Interviewer: The target is a DUF469 family protein from Pseudomonas: MLSSQIQELGFELNLGFKEDLSDEAIDAFLDAFLAEAMDANGLDYVGGDDFGLVCLANRGSVSEEQRATVEAWLKGRNELTTIEVSPLLDAWYPEKPINPAS

The starting minibinder is: SISAEEYFEALRALIFLNRLKRLVERLEEEGKPVTVEEFYREAGPMDDRQFEKFEPVLEALVERGYEEIIEILEEMMEELLRFLRQ

Here is the predicted structure of the unmutated complex.
């Protein structure tokens, strides 16, 4: 029997920006991130400029392919000194383990 | 300092409010009314007891226009983000 508890997977981001970036450069980065990494890939972002959660806007789970795409996009940028991309986790109950059968 | 339970509850609320905002945006695009039943449907895996905490606020929200609902949801999300960062 499969788990009766439905999980919707996402992942966390922790970003460190170069110290010499202007507020305008950080804002431009965030606009590009939201358009090119999030919207273009069917993902939604909830958080601030240096920390947030990536999830779907609707019911469902973020895939490993989507997570890898976002990580690659971030690594291709030049504004960041730190890029921490978590493994997939339960977006609603991140303290719970991921169900093995899901 | 906040407890682990307060932290995770705030994260769930944040995700829920974001989904409500996306729902209202879609309803506006389609010209459909915003209702509490629609909000409940978007609760995802949230348990009923946590949803019940939002219900009075949701009942007040559905009487407003789309843009005002979105602004209120965004303000609530900003407050949660400040709470999570303290």
């Amino acid at each position: 029997m499969l788990s009766s508890q439905i999980q919707e997977l996402g992942f966390e981001l922790n970003l460190g920006f170069k110290e010499d970036l202007s507020d305008e450069a950080i804002d431009a980065f965030l606009d590009a991130f939201l358009a090119e990494a999030m919207d273009a890939n069917g993902l939604d972002y909830v958080g601030g400029d240096d920390f947030g959660l990536v999830c779907l806007a609707n019911r469902g789970s973020v895939s490993e392919e989507q997570r890898a795409t976002v990580e690659a996009w971030l690594k291709g940028r030049n504004e960041l000194t730190t890029i921490e991309v978590s493994p997939l986790l339960d977006a609603w109950y991140p303290e719970k383990p991921i169900n093995p059968a899901s | 300092s906040i407890s682990a339970e307060e932290y995770f509850e705030a994260l769930r609320a944040l995700i829920f409010l974001n989904r409500l905002k996306r729902l209202v945006e879609r309803l506006e695009e389609e010209g459909k009314p915003v209702t509490v039943e629609e909000f409940y449907r978007e609760a995802g895996p949230m348990d009923d007891r946590q949803f019940e905490k939002f219900e009075p606020v949701l009942e007040a929200l559905v009487e407003r226009g789309y843009e005002e609902i979105i602004e209120i949801l965004e303000e609530m999300m900003e407050e949660l983000l400040r709470f999570l960062r303290q």

Designer: Every structure and binding effect here is computed rather than measured.

Interviewer: How would N18H/R82E change the binder's engagement with the target?

Designer: Predicted engagement is about the same, so the starting design remains the incumbent. In the binder's first helix, His18 keeps asparagine's hydrogen bond to target Asp44 and its contact with Val46, though the binder repositions. Binder position 82, in the fourth helix, makes no steady contact with either charge.

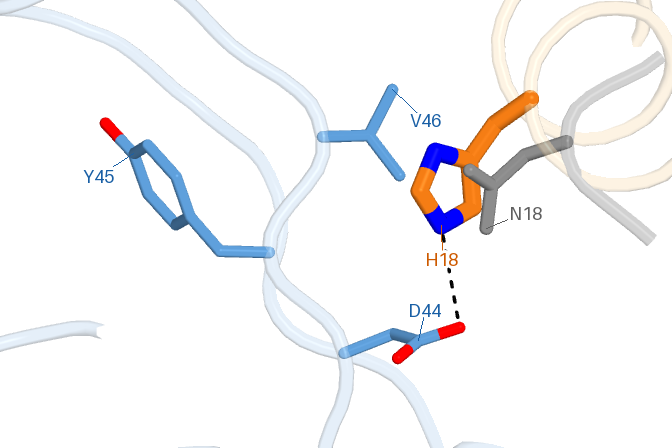
N18H beside target Asp44 and Val46, with the old side chain gray, the new one orange and target residues blue. Each close-up shows one of several predicted models, with close polar atoms joined by dashes; only those that persist from model to model count as bonds in the text.

Interviewer: Characterise the effect of L11M on binding.

Designer: Favourable: predicted binding improves, and this becomes the incumbent. In the first helix, Leu11 has no steady contact, whereas methionine grazes target Phe51 and Leu53. Its longer, flexible side chain may reach those hydrophobic strand residues more easily.

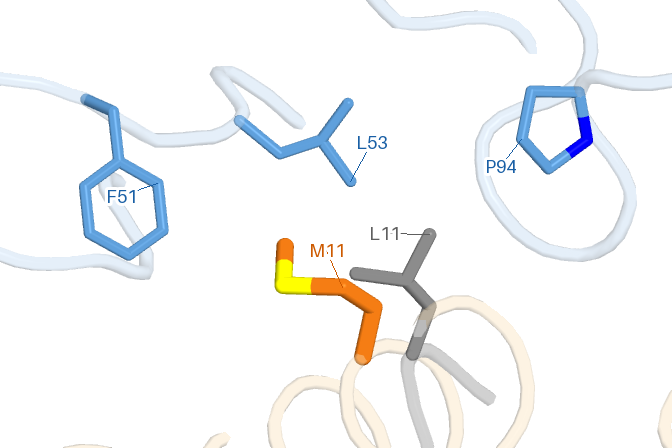
L11M with target Phe51, Leu53 and Pro94.

Interviewer: How does L14A change affinity?

Designer: It probably lowers it sharply, so Leu14 stays. Both side chains meet target Val46 from the first helix, but alanine presumably covers much less of it. Binder Arg26 also loses its hydrogen bond to target Asn58.

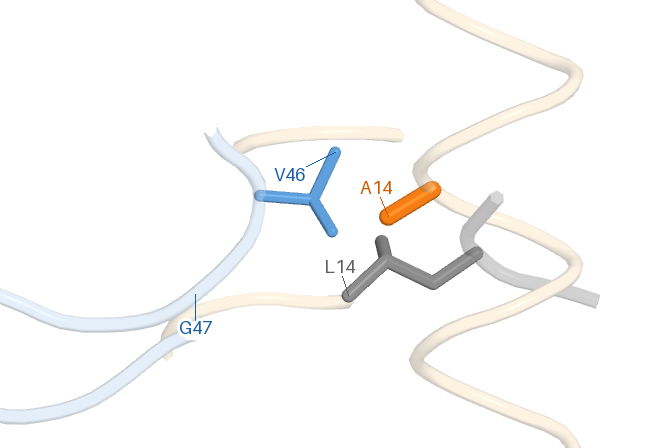
L14A with target Val46 and Gly47.

Interviewer: How would R19E change engagement?

Designer: It weakens predicted engagement and is dropped. From the first helix, Arg19 forms a salt bridge with target Glu8 and hydrogen bonds to the target's loop backbone at Leu56 and Asn58. Glutamate pairs with target Arg59 instead, but cannot donate those bonds and brings its negative charge near Glu8. The binder settles differently.

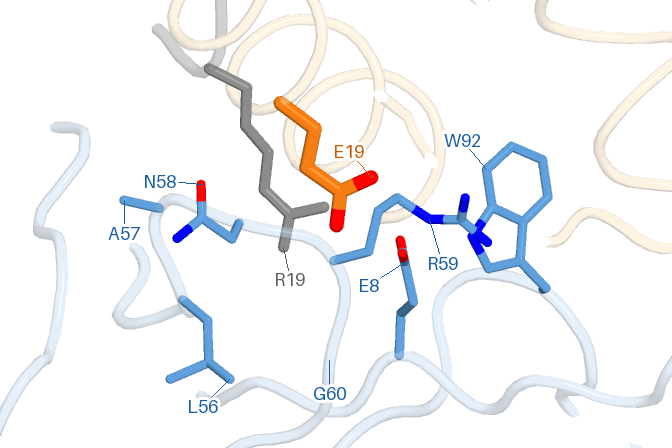
R19E with target Glu8, Leu56, Asn58 and Arg59.

Interviewer: Characterise the effect of R22K.

Designer: Unfavourable: computed binding suffers, and Arg22 stays. Lysine keeps this first-helix salt bridge to target Asp44 and, instead of resting against target Ala57, hydrogen-bonds to its backbone. Binder Arg26 loses its bond to target Asn58, however. Positive charge alone seems insufficient here.

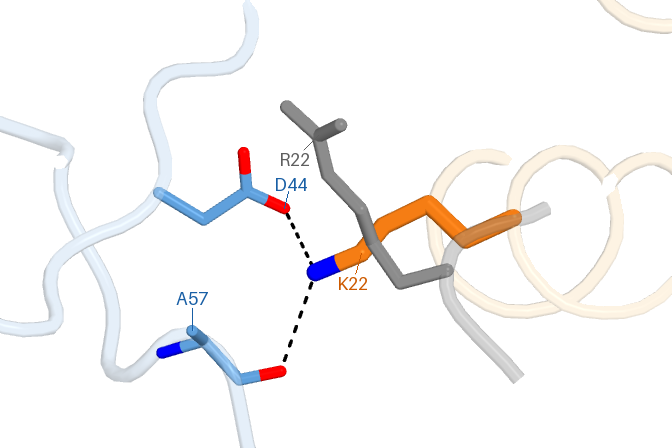
R22K with target Asp44 and Ala57.

Interviewer: How does R22K/E42Q change affinity?

Designer: Predicted affinity falls steeply, and the incumbent stands. Lys22 now only brushes target Asp44, while position 42, in the second helix, gives up faint contacts with target Ala57, Asn58 and Trp92. The binder moves, and its Ile15 and Phe16 leave Trp92. E42Q may add to the damage, but it is not tried alone.

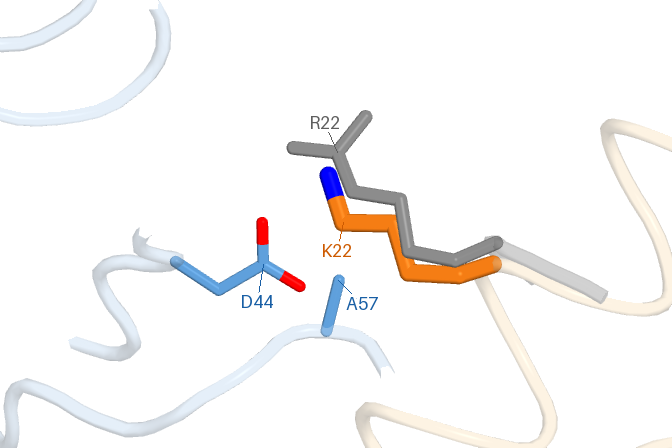
R22K, from the paired edit, with target Asp44 and Ala57.

Interviewer: How would I15L/M46L change engagement?

Designer: It strengthens modelled engagement, and both edits join L11M in the incumbent. In the first helix, Leu15 retains isoleucine's contacts with target Leu53 and Trp92 and adds Cys55 and Ala91. Leu46, in a binder loop, lies against Trp92 as methionine does, and binder Leu84 gains target Phe51. Leucine's different branching may fit better at 15, but this trial cannot apportion the credit.

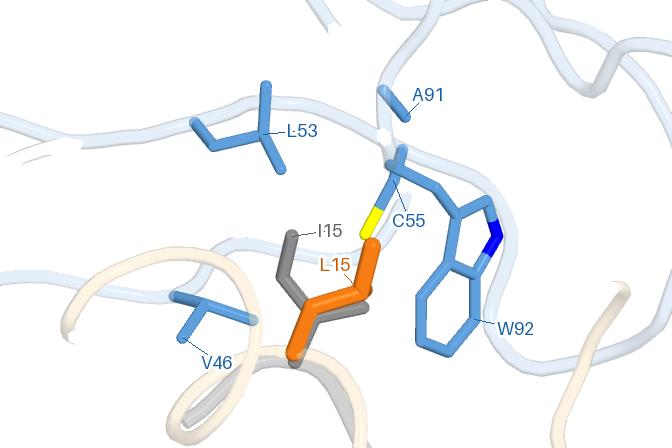
I15L with target Leu53, Cys55, Ala91 and Trp92.

Interviewer: Characterise the effect of A43D.

Designer: Predicted binding suffers, so the edit is discarded. This second-helix position trades a light touch on target Trp92 for one on Arg59. Binder Arg22 and Pro45 lose contact with target Ala57 and Glu8 respectively, yet hydrogen bonds appear elsewhere, so the contacts give no clear explanation.

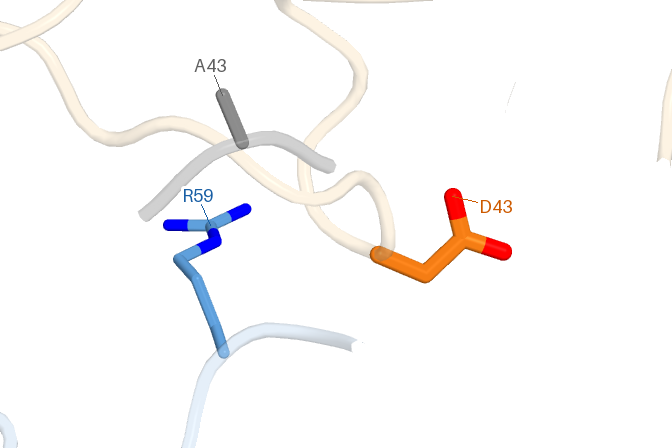
A43D near target Arg59, with the old binder laid onto the new pose.

Interviewer: How does R19F/D47P change affinity?

Designer: It probably lowers it greatly, and neither edit is kept. Phe19 leans on target Arg59 but has none of arginine's polar bonds. In the binder loop, Pro47 meets target Trp92, while Asp47's backbone hydrogen bond to target Tyr93 disappears. The binder reorients, and its Pro45 and Leu46 leave Trp92. Either edit could be responsible.

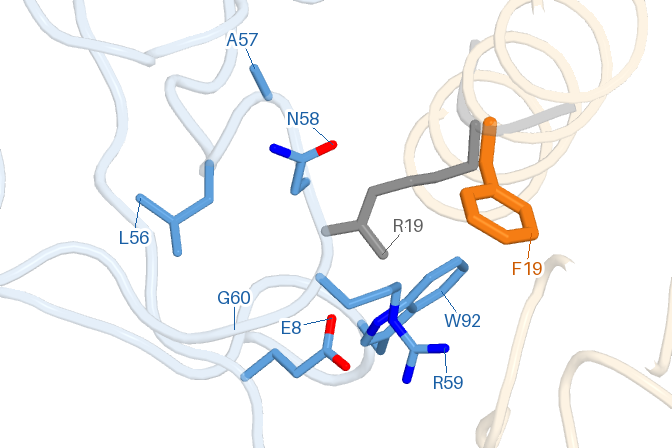
R19F with target Glu8, Asn58, Arg59 and Trp92.

Interviewer: How would L81M change engagement?

Designer: It leaves predicted engagement about unchanged, and the incumbent keeps Leu81. From the fourth helix, methionine still covers target Gly47 and also reaches Phe51. An added contact need not bring a benefit.

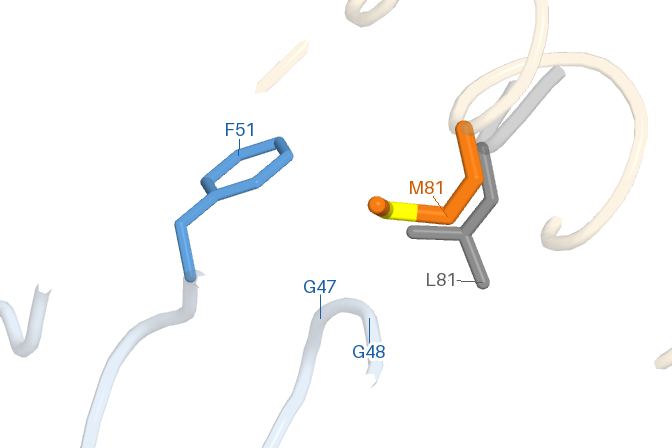
L81M with target Gly47, Gly48 and Phe51.

Interviewer: Characterise the effect of R19L.

Designer: Strongly unfavourable in the prediction, so Arg19 stays. Leucine sits against target Arg59, but can neither pair with target Glu8 nor bond to the loop backbone. The binder is displaced, and its Arg12 loses links to target Trp92, Tyr93 and Glu95. Hydrophobic contact appears a poor substitute for arginine's polar network.

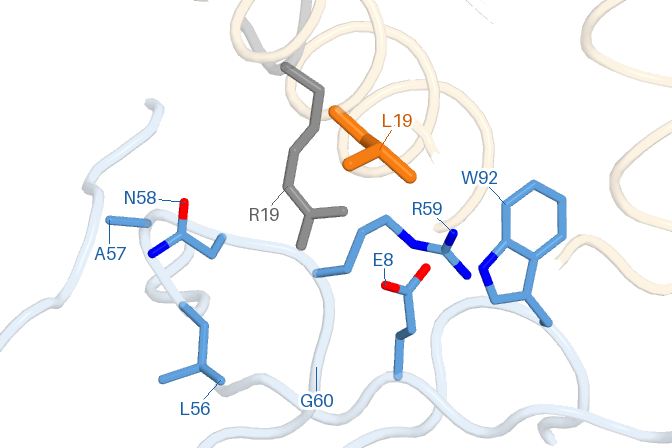
R19L with target Glu8, Leu56, Asn58 and Arg59.

Interviewer: How does R19E change affinity on the present incumbent?

Designer: Expected affinity drops sharply, and the edit is rejected. Glutamate again bridges to target Arg59 while sitting near the like-charged Glu8, and the binder moves. Arginine itself lies close to Arg59's positive charge, but its salt bridge and backbone bonds apparently outweigh that repulsion.

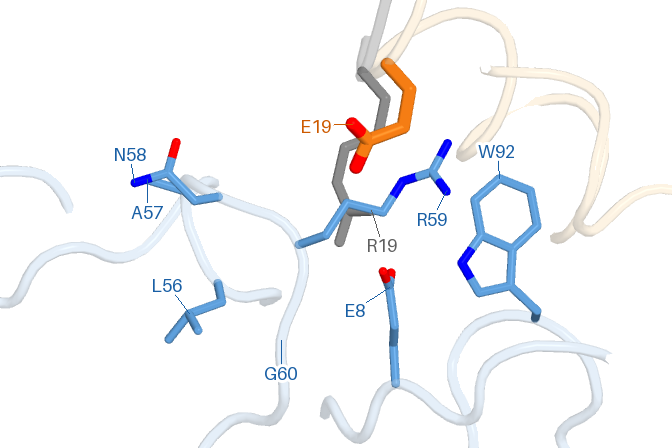
R19E with target Glu8, Asn58, Arg59 and Trp92.

Interviewer: How would L15Q change engagement?

Designer: It greatly weakens computed engagement, so Leu15 remains. Glutamine keeps target Leu53 and Trp92 but loses Cys55 and Ala91, and binder Arg19 loses its bonds to the backbone of target Leu56 and Asn58. A polar amide is probably costly to bury in this hydrophobic patch.

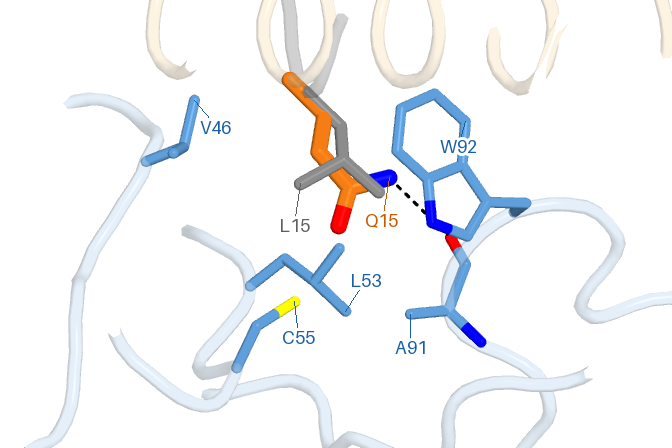
L15Q with target Leu53, Cys55, Ala91 and Trp92.

Interviewer: Characterise the effect of R26Q/D47L.

Designer: Predicted binding suffers badly, and both are dropped. The first helix loses Arg26's hydrogen bond to target Asn58, and the binder loop loses Asp47's backbone bond to target Tyr93. Neither replacement finds a steady partner, and binder Arg12's salt bridge to target Glu95 also goes. The trial cannot separate the two edits.

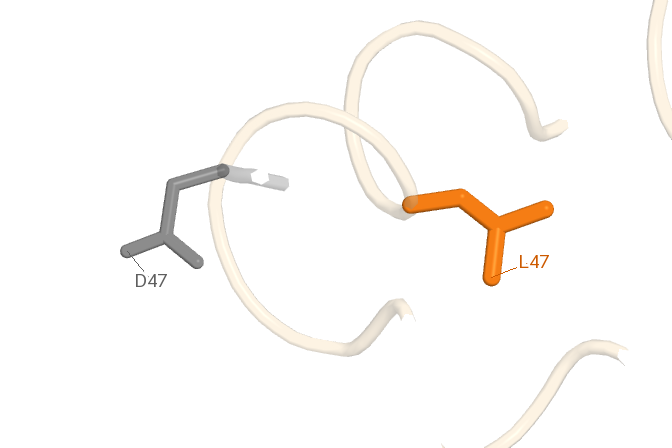
D47L, with the old binder laid onto the new pose and no target residue near enough to draw.

Interviewer: How does L15E change affinity?

Designer: It probably lowers it a great deal, and the incumbent holds. Glutamate keeps target Leu53 and hydrogen-bonds to Trp92, but loses Cys55 and Ala91 and approaches the target's negative Glu8 as the binder repositions. Together with L15Q, this suggests the site needs a nonpolar side chain.

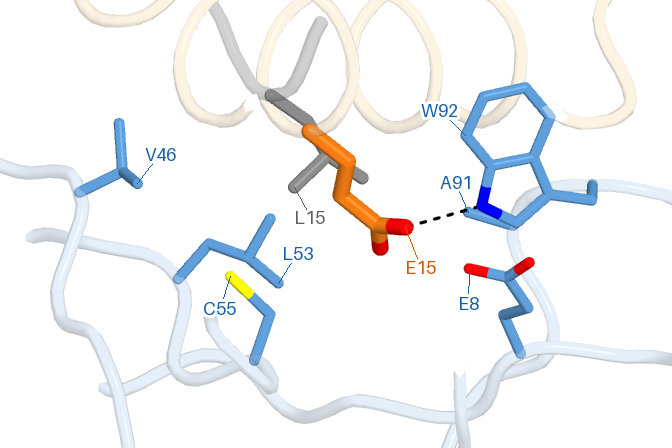
L15E with target Glu8, Leu53 and Trp92.

Interviewer: How would L84F change engagement?

Designer: Modelled engagement weakens, so Leu84 stays. Either side chain meets target Phe51 from the fourth helix, and binder Tyr7 and Met11 now press against that ring too. Crowding is possible, but the contacts do not explain the decline.

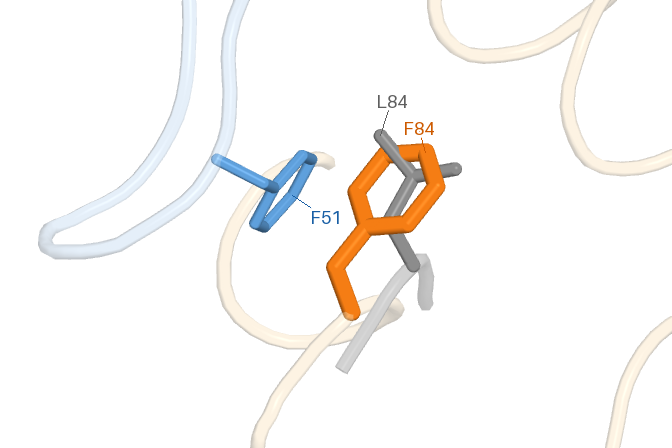
L84F with target Phe51.

Interviewer: Characterise the effect of M77F.

Designer: Favourable: predicted binding improves, giving a new incumbent. In the fourth helix, Met77 has no lasting contact, whereas phenylalanine reaches target Val46, plausibly shielding it with its broad ring. Binder Arg19 and Pro45 gain hydrogen bonds to target Ala57 and Tyr93 respectively, although binder Leu14 gives up Val46 and Leu15 gives up target Cys55.

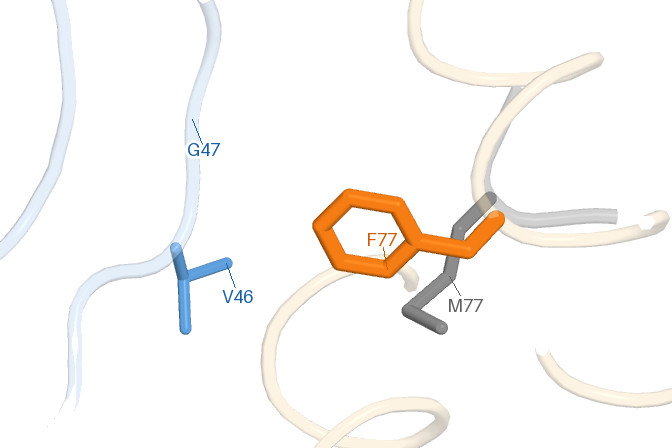
M77F with target Val46 and Gly47.

Interviewer: Which design is best overall?

Designer: The one carrying L11M/I15L/M46L/M77F, predicted to bind far better than the start, with a confidently modelled interface: SISAEEYFEAMRALLFLNRLKRLVERLEEEGKPVTVEEFYREAGPLDDRQFEKFEPVLEALVERGYEEIIEILEEMFEELLRFLRQ

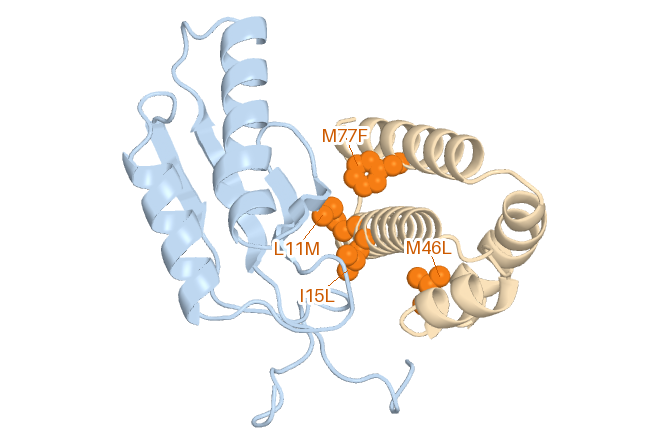
The final complex, with the target pale blue, the binder pale orange and side chains that differ from the start as orange spheres.

Interviewer: What does this target want from a binder?

Designer: The predictions favour hydrophobic cover for the target's strands and its Trp92 loop. Binder Leu15 fits against target Leu53, Ala91 and Trp92, binder Phe77 covers Val46, and binder Leu84 meets Phe51. Methionine is preferred to leucine at 11 despite little direct contact, and leucine to alanine at 14. Binder Phe8, Arg12, Phe16 and Pro45 also line the Trp92 loop, though no trial edits them.

They also favour arginines along the first helix: Arg19 for target Glu8 and the backbone from Leu56 to Asn58, Arg22 for target Asp44, and, less certainly, Arg26 for Asn58. Histidine at binder position 18 and methionine at 81 appear tolerated.

They disfavour polar side chains at 15, acidic or hydrophobic ones at 19, lysine at 22, aspartate at 43 and phenylalanine at 84. Replacing binder Asp47 also looks risky, though that evidence comes only from paired edits.